The target was the AraC/XylS-type helix-turn-helix domain of the Escherichia coli melibiose operon regulatory protein.

Target sequence: SQMLGFIAENYDQALTINDVAEHVKLNANYAMGIFQRVMQLTMKQYITAMRINHVRALLSDTDKSILDIALTAGFRSSSRFYSTFGKYVGMSPQQYRKL

Starting nanobody, numbered sequentially along the chain: EVQLVESGGGVVQPGGSLRLSCAASGFTISSYFLYWYRQAAGIERELIASIYLNGDTFYVDSVKGRFTISRDNSENTMYLQMNSLRAEDTGLYYCAAGTKGVILILGGLYWGQGTLVTVSS

Predicted complex (target, then binder):
Amino acid sequence: SQMLGFIAENYDQALTINDVAEHVKLNANYAMGIFQRVMQLTMKQYITAMRINHVRALLSDTDKSILDIALTAGFRSSSRFYSTFGKYVGMSPQQYRKL
Amino acid sequence: EVQLVESGGGVVQPGGSLRLSCAASGFTISSYFLYWYRQAAGIERELIASIYLNGDTFYVDSVKGRFTISRDNSENTMYLQMNSLRAEDTGLYYCAAGTKGVILILGGLYWGQGTLVTVSS
Repeated sequence: SQMLGFIAENYDQALTINDVAEHVKLNANYAMGIFQRVMQLTMKQYITAMRINHVRALLSDTDKSILDIALTAGFRSSSRFYSTFGKYVGMSPQQYRKL
Repeated sequence: EVQLVESGGGVVQPGGSLRLSCAASGFTISSYFLYWYRQAAGIERELIASIYLNGDTFYVDSVKGRFTISRDNSENTMYLQMNSLRAEDTGLYYCAAGTKGVILILGGLYWGQGTLVTVSS
């Protein structure tokens, strides 16, 4: 719960697994283990999912370029962004914007 | 009750073709985003193709040009046409359905039971 709240407030920044563990005052490996056991996802997967969710909101709510949106949500590579968005959403960002 | 039932799996030689079906009951497929996933032994289930409400499609790179997702709204059935099959296409194939806004890795999908595809010489 505390880990989820911290991720929700910070996913758009250079957030690491160590940052999350430090926030909840746990060993990083232990924090990752509990997170994966409870959530059935790695922390990295969850942070990425939150970033993708932010991108979806911006695609729907603004006319910002897809590249600017990706940067705003914390992505640093356009090719990785496009592949990740497809994997997590099941369509391209351009297709999503047309919905 | 919502159900998705896959069929059409089987054994096929490399280079061969198969057509998978996903019959839906308890909901109208034209109102849902539809997906095919596959799972090879020892690997997590992975998305391979999507078809949207408007009929637009999405494919992952490993199947582009070889696989075609389609649907027949009158039969409430989704299909996956698989051509030029390779050994690495061997796995359990699942159909899935979700609503707008689902982030696939977080869940929220209805799932079928899976149909086995084996590509071997």

All structures and binding outcomes were predicted by computation rather than measured.

With T57A/L104P, in CDR2 and CDR3, the starting sequence was predicted to be matched as a binder. Neither sequence could be placed confidently on the target, so there were no contacts to interpret, and the starting sequence remained the parent.

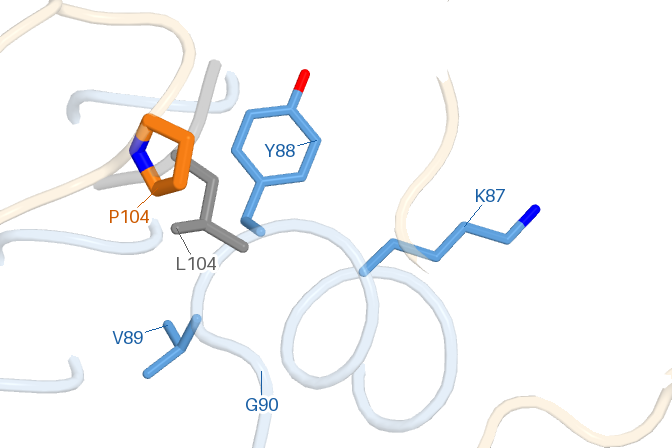
L104P near target K87, Y88 and V89, with the old side chain gray, the new one orange and target residues blue. In every panel, a dashed line is a polar contact in that particular model; a bond that most other predictions lack is treated as absent in the text.

Predicted binding, given G101P in CDR3, dropped. The binding mode was uncertain with either residue, leaving the loss unexplained.

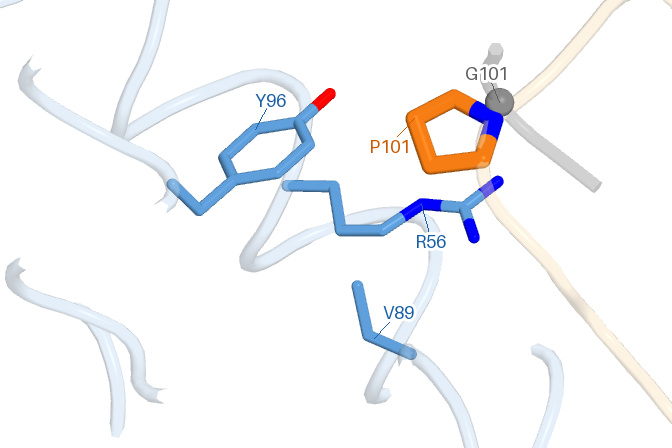
G101P near target R56, V89 and Y96.

F58L in CDR2 gave what was likely a poorer binder than the parent sequence in the models. An aromatic ring was removed, but no reliable pose showed what it had touched.

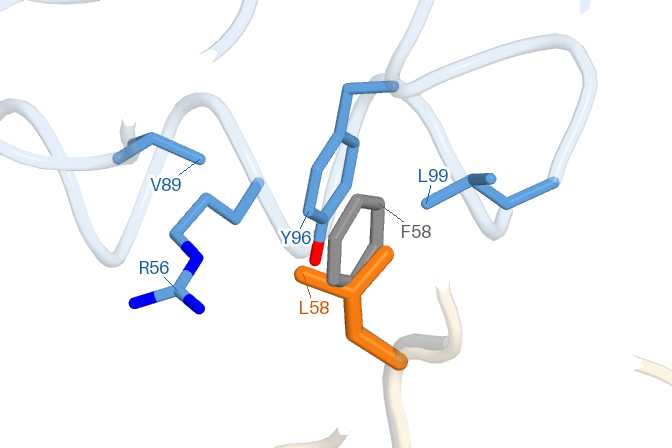
F58L near target R56, V89, Y96 and L99, with the old binder laid onto the new pose.

Against F58Y/G101L, the parent sequence was expected to remain the better binder. Again neither complex was well defined, and the two substitutions could not be judged separately.

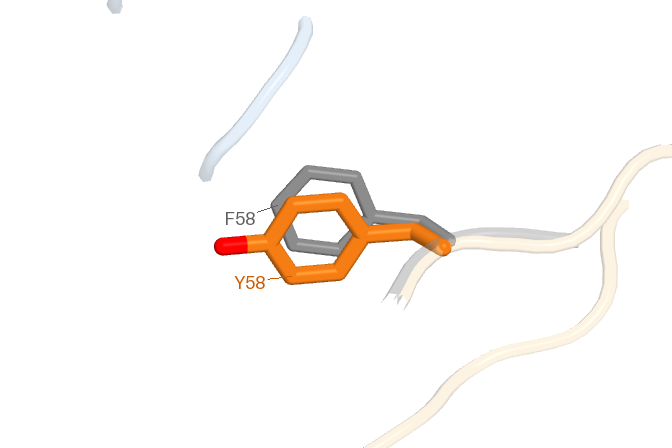
F58Y, with the old binder laid onto the new pose and no target residue close enough to draw.

Given F58Y/L106V, computed binding stayed about level. This mutant did adopt a pose, with Y58 lying against target G86, G90 and M91, while V106 in CDR3 made no consistent contact. Neither substitution was kept.

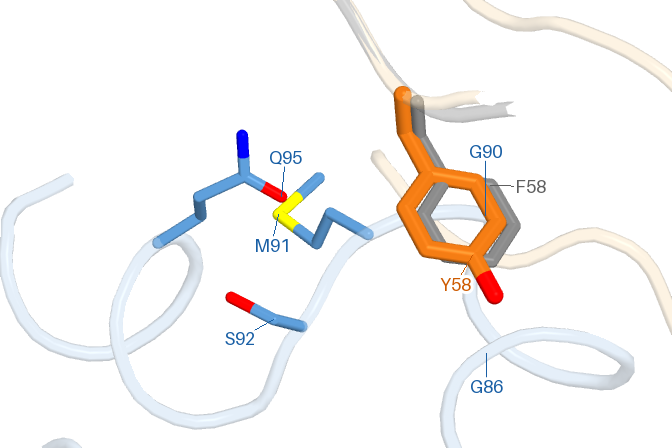
F58Y near target G86, G90 and M91.

Y52L in CDR2 produced a far better predicted binder and became the parent sequence. Where the tyrosine version had no reliable placement, L52 rested against target M91 and Q95. A smaller aliphatic side chain may have fitted more easily beside the methionine, allowing the surrounding loops to settle.

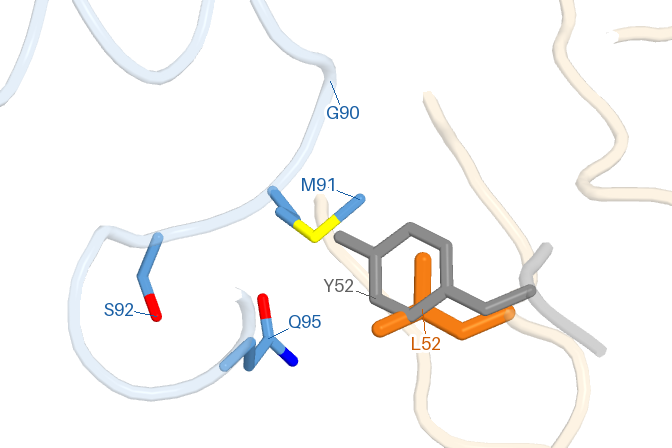
Y52L near target M91 and Q95.

Compared with F33D/L104F, the parent sequence was predicted to bind better. In CDR1, F33 had packed against target M91 and L99, which D33 only grazed. F104 kept the main-chain hydrogen bond to target Y88 but lost the leucine's packing on Y88 and V89. Binder N54 gained contact with target L99, apparently too little to offset two weakened hydrophobic contacts.

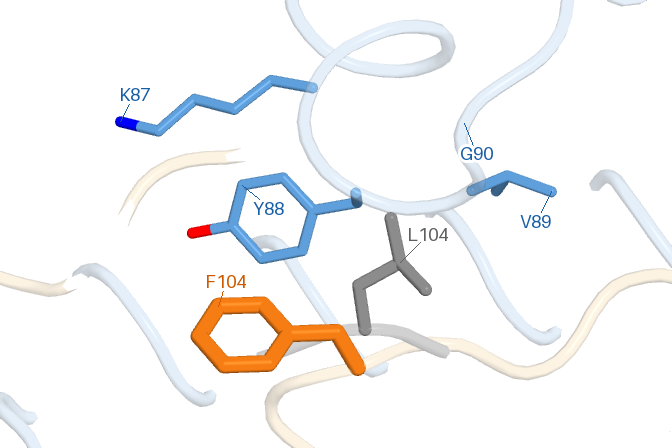
L104F near target K87, Y88 and V89.

With I103F in CDR3, modelled binding fell. I103 had lain against target N53, R56 and Y88, whereas F103 touched I52, N53 and R56. The branched isoleucine probably bridged the two target helices better than a flat ring that lost touch with Y88.

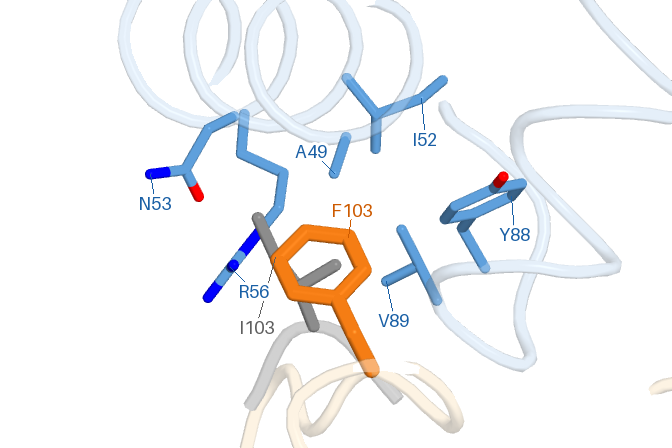
I103F among target I52, N53, R56 and Y88.

G101E was predicted to be on par with the parent sequence and was not retained. The glycine's backbone hydrogen bond to target R56 persisted, and the glutamate added a salt bridge to R56, a hydrogen bond to Y96 and packing on Y96 and L99. The cost of desolvating and ordering a flexible, charged side chain may have cancelled these gains.

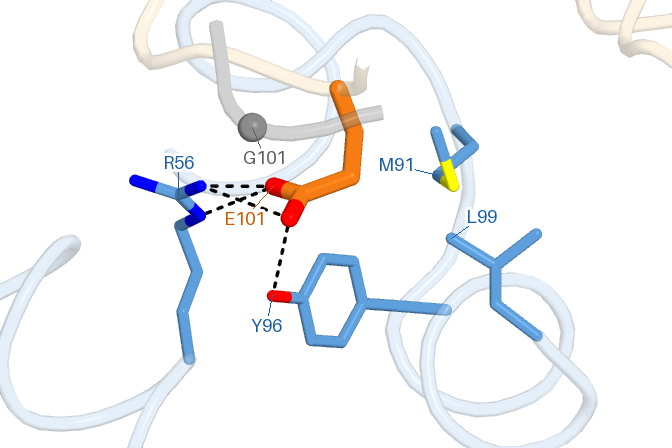
G101E near target R56, Y96 and L99.

Once F58W/V102E was introduced, the parent sequence was outperformed in predicted binding, and both substitutions were carried forward. W58 kept the phenylalanine's contacts with target G86, G90 and M91 and extended to K87, which binder framework residue L47 now also met. E102, like the valine, only brushed the target. The broad indole, well suited to covering a glycine-rich surface, was the more plausible contributor, although it was not tested alone.

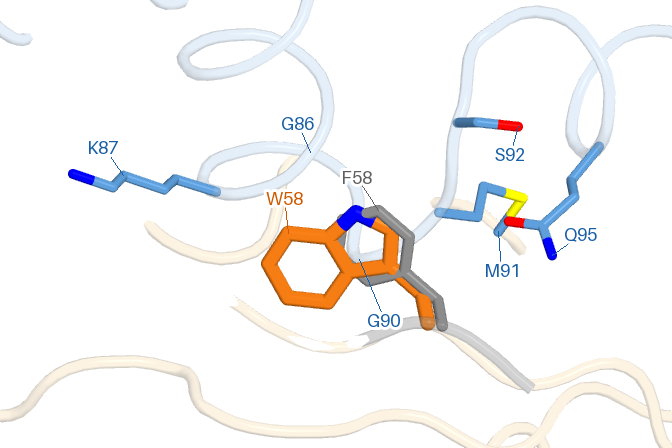
F58W near target G86, K87, G90 and M91.

Expected binding, given L52N/W58Y/G101D, declined. N52 made only glancing contact where leucine had packed on target M91 and Q95, and both Y58 and binder L47 failed to reach target K87. The hydrogen bond from framework E44 to target Q45 also disappeared. D101 gained a salt bridge to target R56 and a hydrogen bond to Y96, and binder D56 met target Q95, but these additions seemingly did not repay the losses.

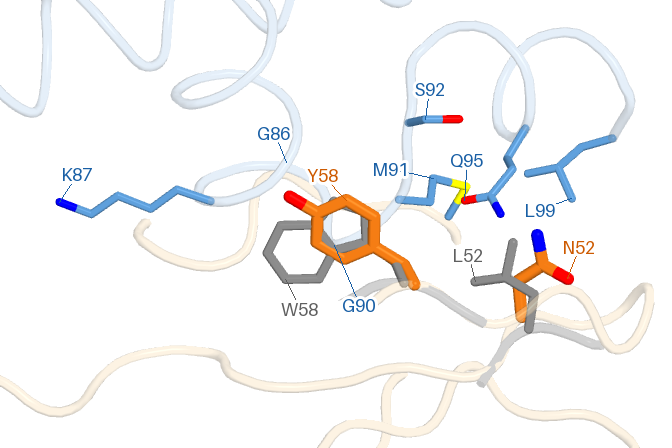
W58Y and L52N near target K87, G90, M91 and Q95.

F33I/S50A yielded a far poorer predicted binder, which could no longer be placed with confidence. In the parent sequence, F33 had covered target M91 and L99, and S50 in CDR2 had hydrogen-bonded to the backbone of target G90. Isoleucine lacks the ring and alanine the hydroxyl, so either loss, or both, could have been responsible.

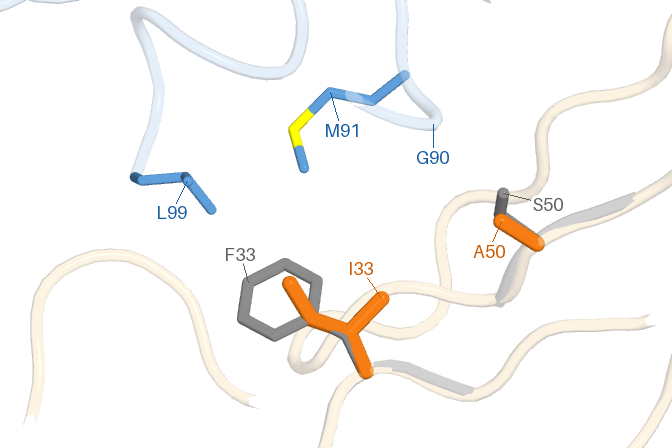
F33I and S50A laid onto the earlier design's pose, near target G90, M91 and L99.

Set against F33S/E102V, the parent sequence was by far the better binder in the models. S33 had no stable contact in place of the ring's packing on target M91 and L99. Binder L52 also lost its packing on target Q95, and binder L104 its packing on target Y88. Position 102 stayed peripheral and had tolerated valine earlier, which pointed to the loss of F33 as the likelier cause.

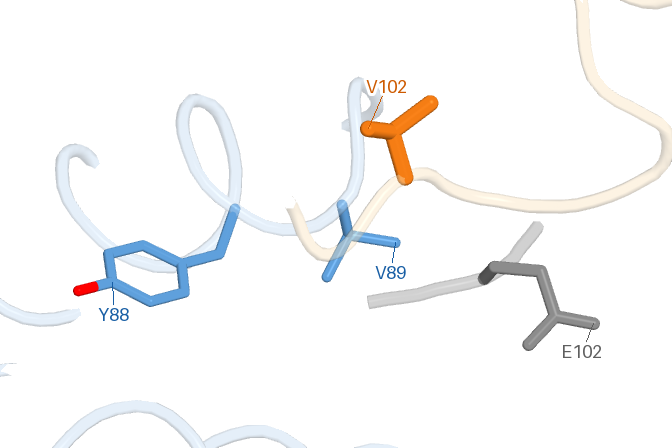
E102V near target Y88 and V89, with the old binder laid onto the new pose.

With G101Y/L104F, predicted binding dropped steeply. Y101 packed on target Y96 and L99 but gave up the backbone hydrogen bond to R56. F104 lost the main-chain bond to target Y88 and only skimmed the surface, while binder I103 lost its packing on target I52, N53 and R56. Together, the two bulky rings appeared to have displaced CDR3.

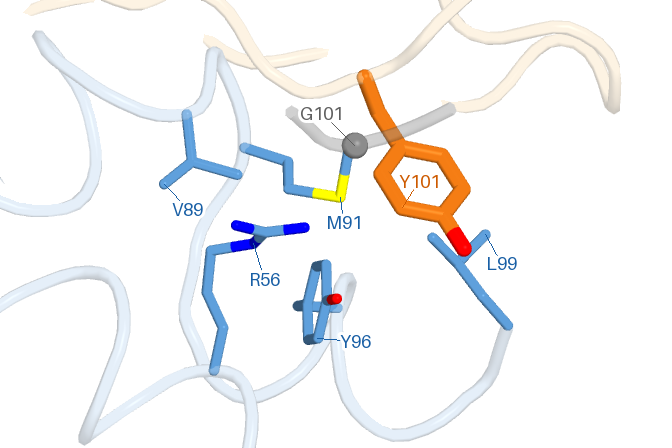
G101Y near target R56, Y96 and L99.

L53P/G101P/E102G was computed to be a better binder and became the parent sequence. P101 exchanged the backbone hydrogen bond to target R56 for packing on Y96 and L99. Position 53 in CDR2 still had no steady contact, position 102 remained marginal, and packing on target Q95 passed from binder L52 to D56. The prolines may have stiffened their loops while glycine eased the neighbouring turn, but no substitution could be credited individually. G101P alone had been unfavorable in the starting sequence, suggesting that its effect depended on context.

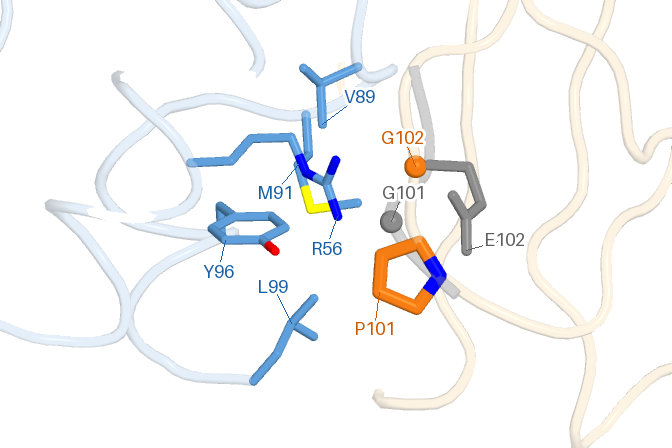
G101P and E102G near target R56, V89, Y96 and L99.

Relative to S50I/D56Q, the parent sequence was expected to bind far better, and the mutant had no dependable pose. Isoleucine could not supply the serine's hydroxyl to the backbone of target G90. Neutral glutamine could not reproduce the salt bridge to target K98 that D56 had made alongside its packing on Q95. Both mutants that replaced S50 lost their pose, consistent with a need for a small hydrogen-bonding residue, although each carried a second substitution.

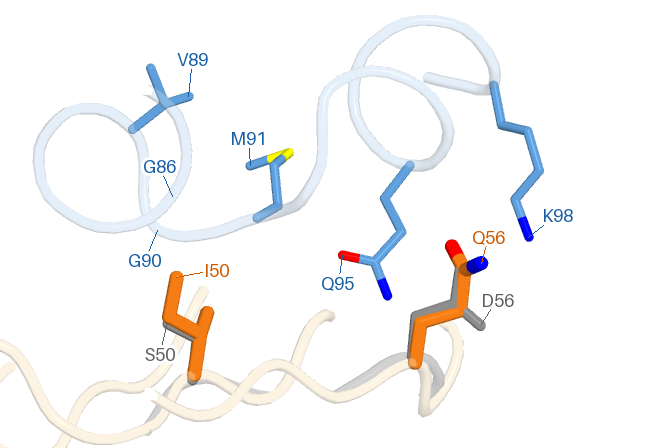
D56Q and S50I laid onto the earlier design's pose, near target G90, Q95 and K98.

Modelled binding, given W58Y/I105P, decreased. Y58 reached target S92 but lost K87, as did binder L47. In CDR3, I105 had packed on target L41, Q45 and Y88, whereas proline scarcely reached L41. Contacts of binder D56 with target Q95 and binder I103 with target I52 also lapsed, so reduced packing at several sites probably explained the decline.

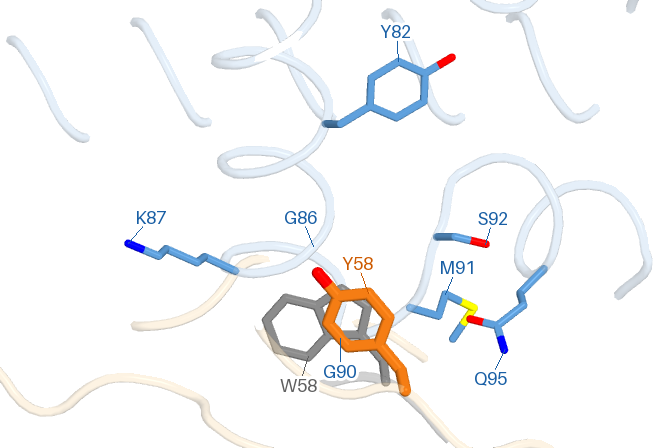
W58Y near target G86, K87, G90, M91 and S92.

L104Y/I105H made a poorer predicted binder than the parent sequence. Y104 lay against target A49, abandoning the leucine's packing on Y88 and V89, and H105 retained only target L41. The main-chain hydrogen bond to target Y88 moved from binder position 104 to I103, which lost contact with target A49 and I52. This suggested that CDR3 had slipped in register to accommodate the rings.

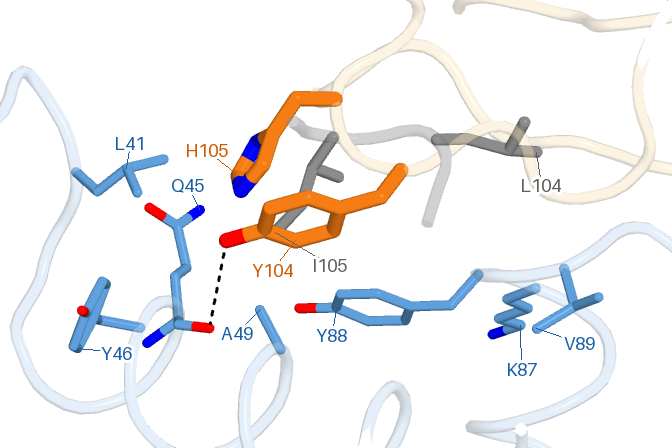
L104Y and I105H near target L41, A49, Y88 and V89.

The best design overall carried Y52L/L53P/F58W/G101P/V102G relative to the starting nanobody. It was predicted to bind far better than the start, and its interface was modelled with moderate confidence.

Final sequence: EVQLVESGGGVVQPGGSLRLSCAASGFTISSYFLYWYRQAAGIERELIASILPNGDTWYVDSVKGRFTISRDNSENTMYLQMNSLRAEDTGLYYCAAGTKPGILILGGLYWGQGTLVTVSS

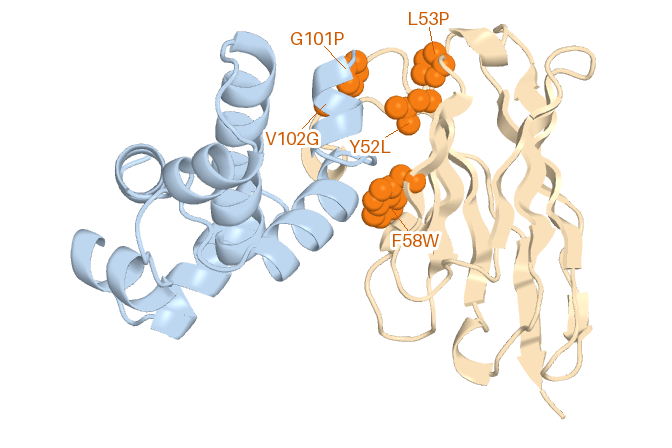
The final complex, with the target pale blue, the binder pale orange and side chains that differ from the start as orange spheres.

Taken together, the predictions favored a binder that covered the target surface around G90 and M91 with closely fitting nonpolar side chains. On the binder, this meant phenylalanine at 33 against target M91 and L99, leucine at 52 against M91, and tryptophan at 58 across G86, K87, G90 and M91. Of these, only the leucine's benefit was isolated by a single substitution. Polar contacts accompanied this patch, from binder S50 to the target G90 backbone, D56 to target K98, and the T57 backbone to target Q95. Framework residues E44 and L47 met target Q45 and K87, respectively.

In CDR3, the predictions favored a compact P101–G102 pair, with the proline on target Y96 and L99, followed by aliphatic I103, L104 and I105 around target Y88, with L104 hydrogen-bonded to its backbone. They disfavored phenylalanine at 103 and, on the evidence of combined substitutions, aromatic residues at 104, proline or histidine at 105, and replacement of F33, S50, D56 or W58. An added salt bridge from position 101 to target R56 brought no predicted gain, so preserving shape fit and backbone pairing appeared to matter more than adding polar contacts.